# Substitutions in a nanobody modelled against an Ignavibacteria NTPase

The starting design was a 114-residue nanobody (VHH), modelled against an NTPase from an Ignavibacteria bacterium with its CDR1 and CDR2 loops lying across a target helix and the neighbouring strands. All structures and effects described here came from calculations on the interface, not from experiments.

Target sequence (possibly one domain of the protein): MNKKIFIYSDKVKSGKTTNLFRWITKQDSVAGILQPVVDEKRFIYSIVDKNLIQLQIDEEQSKKLAENELVRIGSYIFLKSGFEKAQQILKRDLEKNFKWFIVDEIGPLELNGDGLEPTFSEFLTTLHNIESNLVLVVRDKLLSEVIKKYNLEDKFELWKPALNDLQNLTENLL

Starting nanobody: QVQLVESGGGLVQVGGSLRLSCVVSGSTGVPILMGWYRQAPGKRREMVADILIDGNAGYAGSVKGRFTISRDNAKKTSYLQMNNVKPEDTGVYYCRLENSGSYWGQGTQVTVSS

Here is the predicted structure of the unmutated complex.
């Protein structure tokens, strides 16, 4: 079977993670991670474990931690342990050969060697042994940089979850 | 074993308010999507409102502006606040959740009287 790399790319705040959550509810075989915003804070969601993992914290919480436990970008403060858990989930669940594997998202941290790195780069080198369809979530303004960094030229398709699934959630399902 | 338990149903006067709750128990993890559906006698079960894990909510047109759905991820609970109820809101209200499967509660009766 041919596996494919699919890139879900759109503008910031376009609802990509929300659309993926709705799409996942219609699928039988999905693994990976998403990064939802819940109560104005970003979390890691493990699809297989069905749990939220703390990622973003505020300044008050950060004062109780050493700087080597934190990842800072702009006004955002992230727990390094949250990214470490996300990397462990990526390694663990890729081996299980789910039909779909979601990585939400590849962004400025990964472009600078942080966040889901180095695990994401290693993950891509093993993808040829796996039958999963990989979905990468990438902001449209970063798409060219991500394609170049990870050598994805001619290896991906642009993709979006089906719009009819989103509309059907507001109508009768019986 | 996953169980969904609805509560808060009953008799309410036209224009009144009622709050429904649904508690999820068992080993589902945090539900991706929680929802409320209703079925009036002789009619199909219809979606009323749903809410994703990130708090994004959707509503049927007939209830928009009157009903509010919310959730507590830590308690695995969803709430449906029903305000300004109408006779057409009468029916059995079902809690639903979706992860890698669809689960339904047994239903709670809401009856709107004049």
């Amino acid at each position: 079977m041919n596996k494919k790399i699919f890139i879900y790319s759109d503008k910031v705040k376009s609802g990509k993670t929300t659309n993926l959550f709705r799409w996942i509810t219609k699928q039988d075989s999905v693994a990976g991670i998403l990064q939802p915003v819940v109560d104005e804070k970003r979390f890691i969601y493990s699809i297989v474990d069905k749990n939220l993992i703390q990622l973003q914290i505020d300044e008050e919480q950060s004062k109780k931690l050493a700087e080597n436990e934190l990842v800072r970008i702009g006004s955002y403060i992230f727990l390094k342990s949250g990214f470490e858990k996300a990397q462990q989930i990526l390694k663990r669940d890729l081996e299980k050969n789910f039909k779909w594997f979601i990585v939400d998202e590849i962004g400025p941290l990964e472009l600078n060697g942080d966040g889901l790195e180095p695990t994401f780069s290693e993950f891509l080198t093993t993808l040829h042994n796996i039958e999963s369809n990989l979905v990468l979530v990438v902001r449209d303004k970063l798409l060219s940089e991500v394609i170049k960094k990870y050598n994805l030229e001619d290896k991906f398709e642009l993709w979006k979850p089906a719009l009819n699934d989103l509309q059907n959630l507001t109508e009768n399902l019986l | 074993q996953v169980q969904l338990v609805e509560s808060g149903g009953g008799l309410v006067q036209v224009g009144g308010s009622l709050r429904l709750s649904c508690v999820v128990s068992g080993s589902t993890g945090v539900p991706i999507l929680m929802g409320w559906y209703r079925q009036a006698p002789g009619k199909r079960r219809e979606m009323v409102a749903d809410i994703l894990i990130d708090g994004n909510a959707g509503y049927a047109g007939s209830v928009k502006g009157r009903f509010t759905i919310s959730r507590d991820n830590a308690k695995k609970t969803s709430y449906l606040q029903m305000n300004n109820v109408k006779p057409e809101d009468t029916g059995v209200y079902y809690c639903r959740l979706e992860n890698s499967g669809s689960y339904w509660g047994q239903g709670t009766q809401v009856t709107v009287s004049s």

Residues are numbered sequentially along each chain, without an antibody numbering scheme. Both chains have an L52, and the target's is always labelled as such.

The target helix presented T18, F21, R22 and T25. The nanobody's I32 and I53 both rested against target F21 and Y45, with I32 also reaching T25 and I53 reaching the target's L52. The nanobody's own L52 lay across T18, F21 and R22. Around these hydrophobic residues, binder D50 formed a salt bridge with R22, D54 hydrogen-bonded to T18, and V30 made a backbone hydrogen bond with target K50. Framework residues Y37, R45 and M47 touched the target's C-terminal end.

Each round altered the best design up to that point, called the reference, and was compared with it.

## Round 1: M34L+I53F+N99Q

Predicted affinity fell sharply with M34L+I53F+N99Q, and the complex could not be modelled reliably. M34 in CDR1 had made no lasting contact, while N99 in CDR3 had touched target K50. I53 in CDR2 had sat against the target's F21, Y45 and L52, where a rigid ring might be hard to fit, but the three effects could not be separated.

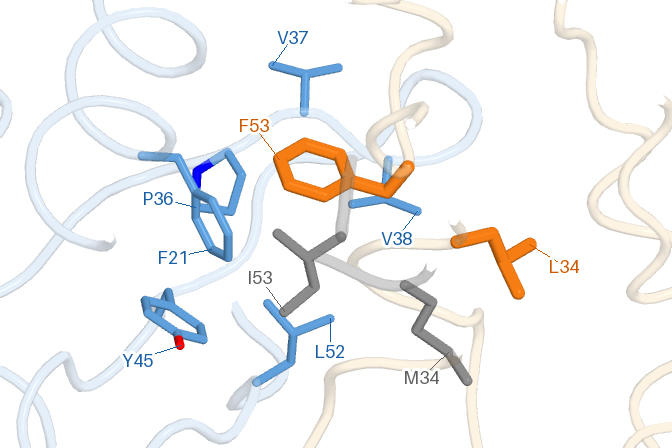
I53F and M34L near target F21, P36, Y45 and L52, with old side chains in gray, new ones in orange and target residues in blue. Each close-up shows one of several predicted models, with close polar atoms joined by dashes; the description keeps to bonds found in a majority of the models.

## Round 2: G29N+I53M+N99H

G29N+I53M+N99H was also expected to reduce affinity greatly, and gave no dependable binding mode. G29 in CDR1 had only brushed target K50. Methionine kept position 53 hydrophobic but swapped a branched side chain for a longer, more flexible one. Any of the three substitutions could have been responsible.

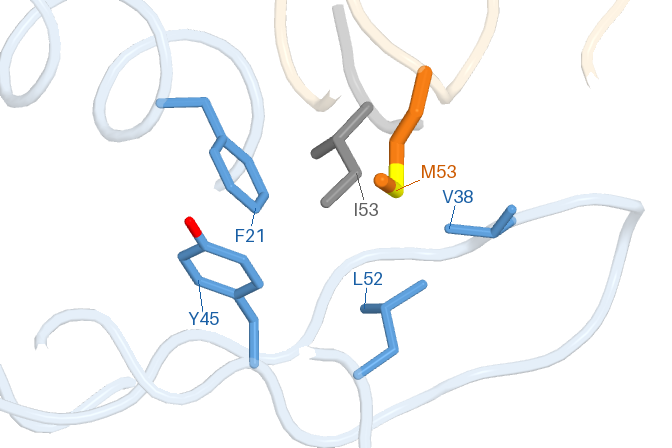
I53M beside target F21, V38, Y45 and L52.

## Round 3: G58E

G58E raised predicted affinity. The CDR2 glycine had offered the target no consistent contact, whereas glutamate lay along target R22 and formed a salt bridge with it. An arginine can engage more than one carboxylate, so E58 probably complemented the existing D50 bridge. Binder V30 also gained a backbone hydrogen bond to target Y45. This variant became the reference.

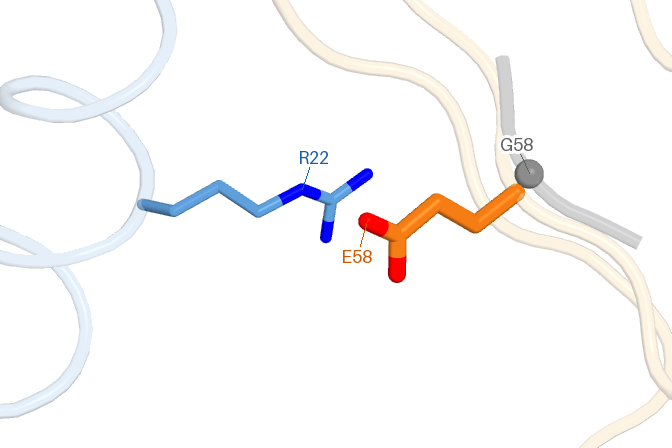
G58E next to target R22.

## Round 4: L52R

With L52R alone, predicted affinity dropped steeply and the nanobody had no reliable placement. Leucine had covered target T18, F21 and R22 in the middle of the interface. Arginine would put a long, positively charged side chain beside a phenyl ring and another arginine, so poor fit and charge repulsion were both plausible causes.

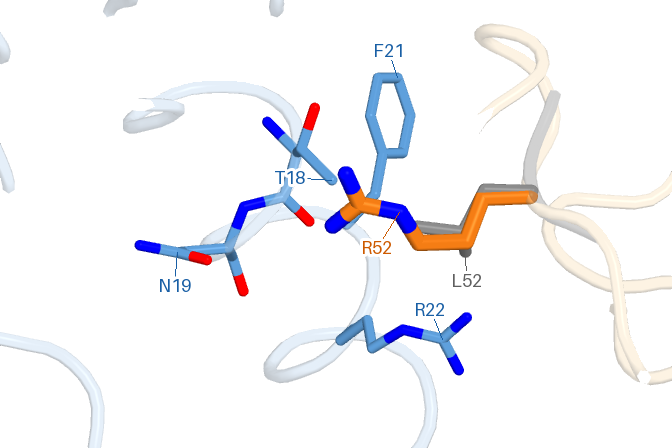
L52R laid onto the reference pose, with target T18, N19, F21 and R22.

## Round 5: V30I+L52R+I53P

A large fall in predicted affinity followed V30I+L52R+I53P, again without a trustworthy complex. L52R had been enough to do this by itself, so little could be learned about its companions. V30 had bonded to target Y45 and K50 through backbone atoms, and proline at 53 would constrain CDR2 where it met F21.

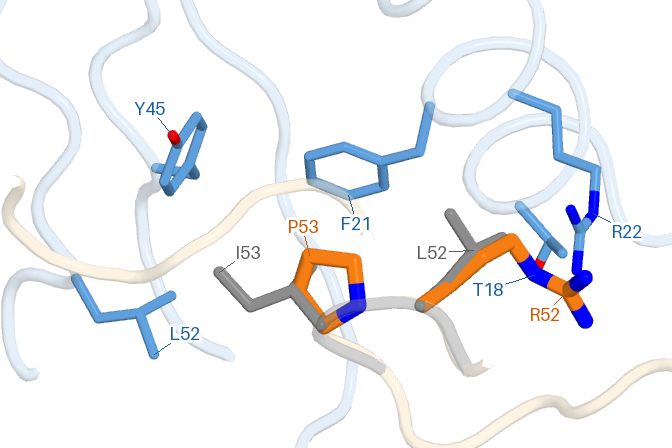
L52R and I53P superposed on the reference pose, near target T18, F21, R22, Y45 and L52.

## Round 6: L52Y+D54Y+E58D

L52Y+D54Y+E58D was expected to reduce affinity severely, and its binding mode remained uncertain. These CDR2 substitutions put a large ring against the target helix, replaced the aspartate that had hydrogen-bonded to target T18, and shortened the acid that had reached R22. Each disturbed an existing contact, so none could be singled out.

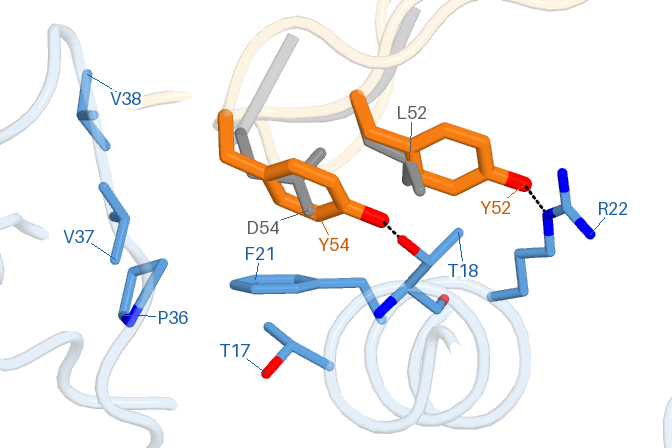
D54Y and L52Y among target T17, T18, F21, R22 and P36.

## Round 7: T28P+L52K+N99H

Predicted affinity was far lower for T28P+L52K+N99H, which yielded no credible pose. Binder T28 had grazed target K50, and N99 had leaned on it. Lysine at 52 brought a positive charge close to target R22, as arginine had, which fitted round 4 without isolating the cause.

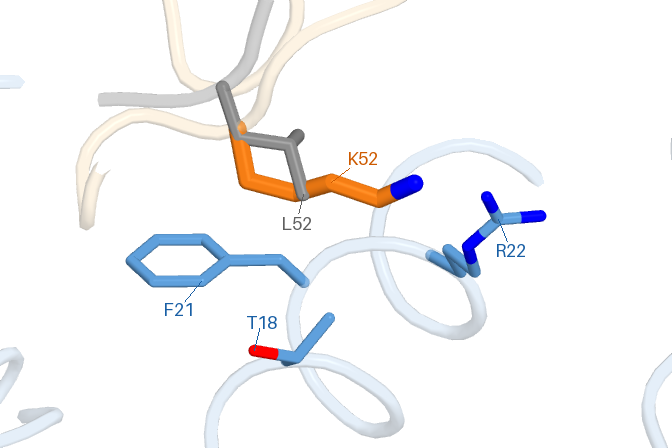
L52K facing target T18, F21 and R22.

## Round 8: L33V+L52F+D54G

L33V+L52F+D54G lowered predicted affinity. The shorter V33 in CDR1 lost its hold on target T25, F52 met T18 and R22 but no longer F21, and G54 gave up the T18 hydrogen bond for a faint touch on V37 and V38.

Elsewhere, the salt bridge from D50 to R22, the close packing of E58 along R22 and the bond from V30 to Y45 disappeared. Binder E98 gained a hydrogen bond to target T25 and a salt bridge with K26, which apparently did not compensate.

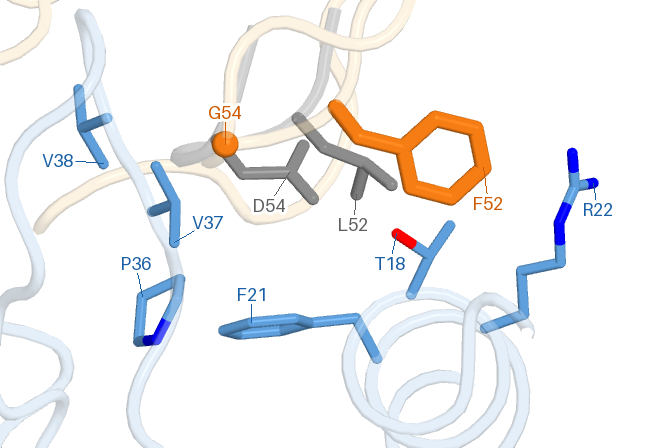
L52F and D54G with target T18, F21, R22, V37 and V38.

## Round 9: I53S

The single substitution I53S was expected to reduce affinity drastically, leaving no well-defined complex. Serine is small and polar, and could hardly cover the surface that isoleucine had occupied on the target's F21, Y45 and L52. This suggested that hydrophobic bulk at 53 was one of the anchors of the interface.

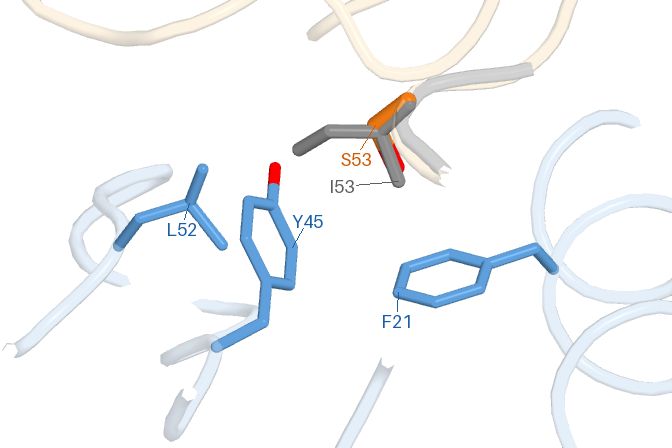
I53S placed on the reference pose, beside target F21, Y45 and L52.

## Round 10: D54L

Predicted affinity fell with D54L. Leucine found new contacts with target T17, F21 and P36, but could not replace the aspartate's hydrogen bond to T18, and the bond from V30 to target Y45 was lost too. A polar partner for the threonine seemed to be worth more here than extra hydrophobic surface.

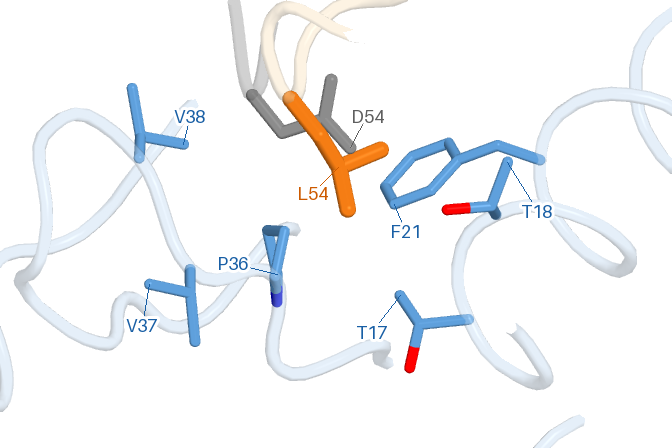
D54L near target T17, T18, F21 and P36.

## Round 11: E98S

E98S was expected to enhance affinity. This CDR3 position lay against target T25 both before and after, so the contacts did not explain the gain. One possibility was that a small neutral side chain cost less to bury than a carboxylate. The variant became the new reference, carrying G58E+E98S.

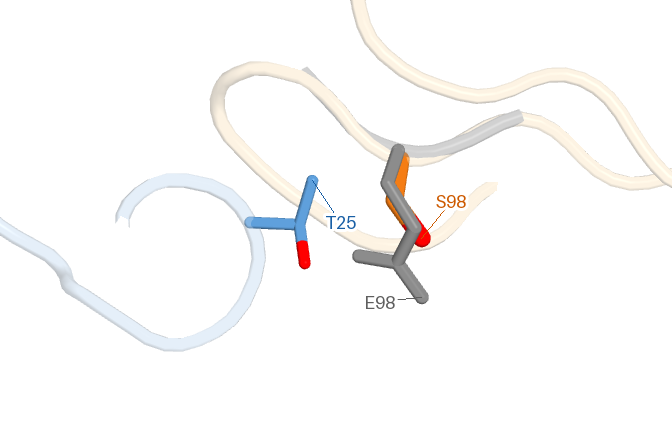
E98S beside target T25, with the earlier binder laid onto the new pose.

## Round 12: N99Q

N99Q left predicted affinity essentially unchanged. Glutamine, an amide one carbon longer, rested against target K50 as asparagine had, while binder I32 lost a contact with target I24. The result made N99Q an unlikely sole cause of the fall in round 1. The reference kept N99.

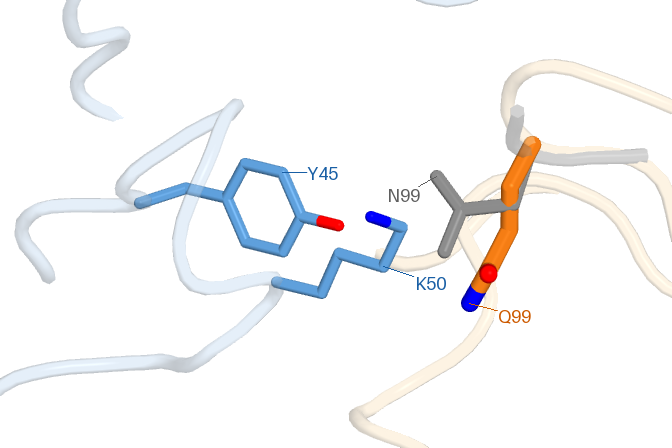
N99Q with target Y45 and K50.

## Round 13: D50E

Predicted affinity held about steady with D50E. Either acid at this CDR2 position formed the salt bridge with target R22, suggesting some latitude in length. Framework R44 picked up a contact with target T170 to no clear benefit, and D50 was retained.

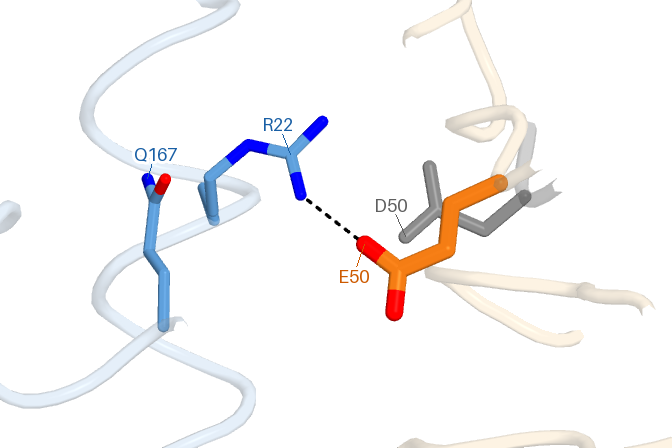
D50E near target R22 and Q167.

## Round 14: L33F+I53L+N99Q

L33F+I53L+N99Q was expected to reduce affinity. Despite its size, F33 only skimmed target R22 and T25, as leucine did in this reference. L53 kept the isoleucine's contacts and added target P36. Q99 moved from target K50 to hydrogen-bond with T25, binder N56 gained a hydrogen bond to R22, and S98 lost its contact with T25. The rearrangement around T25 may have been costly, but the contacts gave no clear explanation.

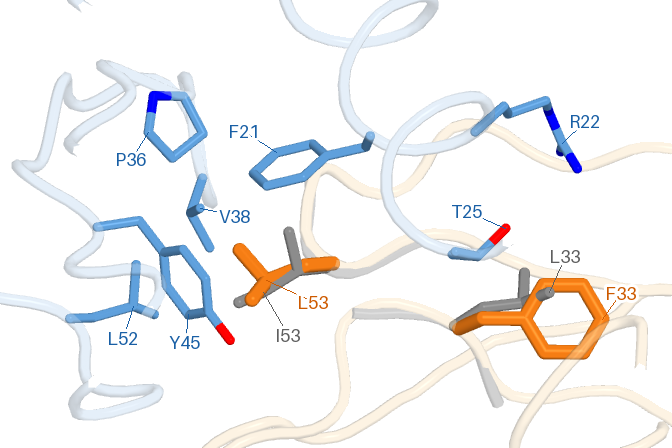
I53L and L33F with target F21, R22, T25, P36, Y45 and L52.

## Round 15: L33V

On its own, L33V caused predicted affinity to fall. Valine retained only a light touch on target T25, and the nanobody settled in a different position. Binder L52 came away from target F21, I32 from I24, and V30 lost its bond to Y45. Although L33 had made only light contact, its length may have helped to seat the neighbouring residues.

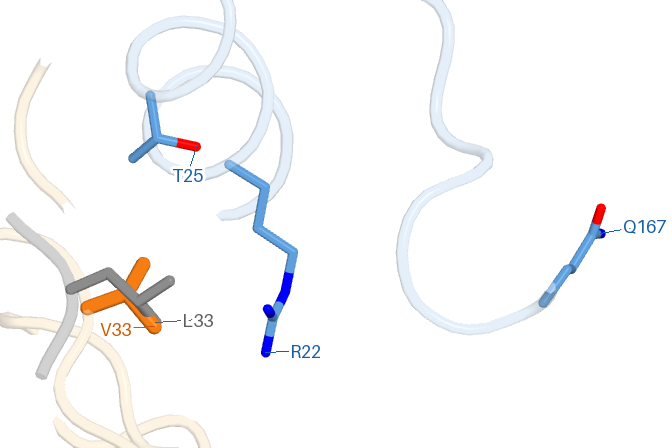
L33V near target R22, T25 and Q167.

## Round 16: L52M

L52M brought a large drop in predicted affinity. Methionine still met target F21 and R22 but no longer T18, and the contacts from V30 to Y45 and from I32 to I24 also went. Hydrophobicity alone was evidently insufficient at 52, where a compact, branched shape probably fitted the helix better.

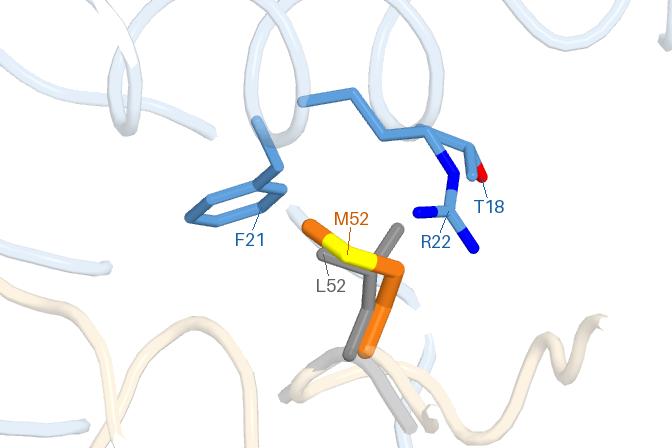
L52M against target T18, F21 and R22.

## Round 17: S102G

S102G made no appreciable difference to predicted affinity. Neither residue at this CDR3 position engaged the target consistently. Binder L33 settled more firmly against target T25, while I32 lost I24 and N99 lost K50. The reference stayed as it was.

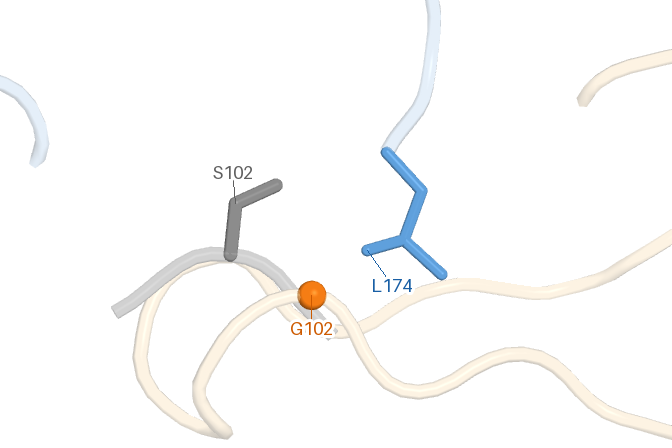
S102G with target L174.

## Round 18: L33I+L52V+I53L

Predicted affinity rose with L33I+L52V+I53L. I33 sat firmly against target R22 and T25, which leucine had only skimmed. V52, though smaller, preserved the contacts with T18, F21 and R22. L53 kept F21 and Y45 and exchanged the target's L52 for P36. The bond from V30 to Y45 was lost, showing that it was not essential.

These branched side chains may have fitted better as a set. None could be credited alone, and I53L had also been part of the variant with lower predicted affinity in round 14. All three were carried forward.

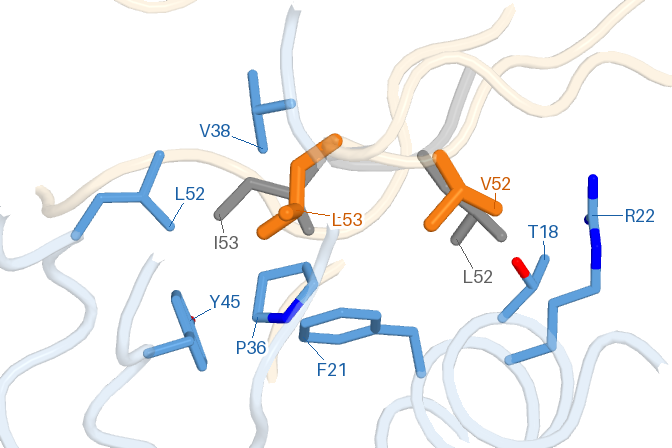
I53L and L52V among target T18, F21, R22, P36, Y45 and L52.

## The final design and what the target favored

The best design overall came from round 18 and carried L33I+L52V+I53L+G58E+E98S. Its interface was modelled with confidence, and its predicted affinity was far above that of the start.

Final nanobody: QVQLVESGGGLVQVGGSLRLSCVVSGSTGVPIIMGWYRQAPGKRREMVADIVLDGNAEYAGSVKGRFTISRDNAKKTSYLQMNNVKPEDTGVYYCRLSNSGSYWGQGTQVTVSS

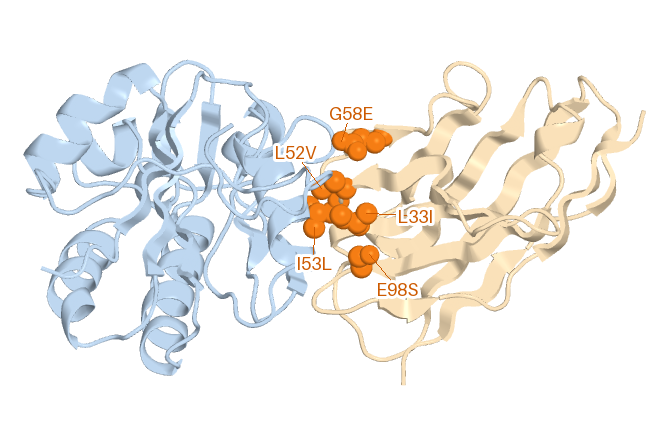
The whole final complex, with the target in pale blue, the nanobody in pale orange and side chains that differ from the start as orange spheres.

The predictions favored a core of branched aliphatic residues around target F21. Binder I32 covered F21, T25 and Y45, isoleucine or leucine at 53 spanned F21 and Y45, and leucine or valine at 52 lay across T18, F21 and R22. At 33, isoleucine reached both R22 and T25 in the best combination.

Around this core, they favored acids at 50 and 58 to pair with target R22, with either aspartate or glutamate serving at 50. They also favored aspartate at 54 to hydrogen-bond with T18, and serine over glutamate at 98 beside T25. The backbone bond from V30 to target K50 persisted in the final design, while the single substitutions at 99 and 102 mattered little.

The substitutions to avoid, according to the predictions, were arginine or methionine at 52, serine at 53, valine at 33 and leucine at 54. Lysine at 52 and aromatic rings at 33, 52, 53 or 54 also appeared only in variants with lower predicted affinity, though always alongside other substitutions, so the case against them was less direct.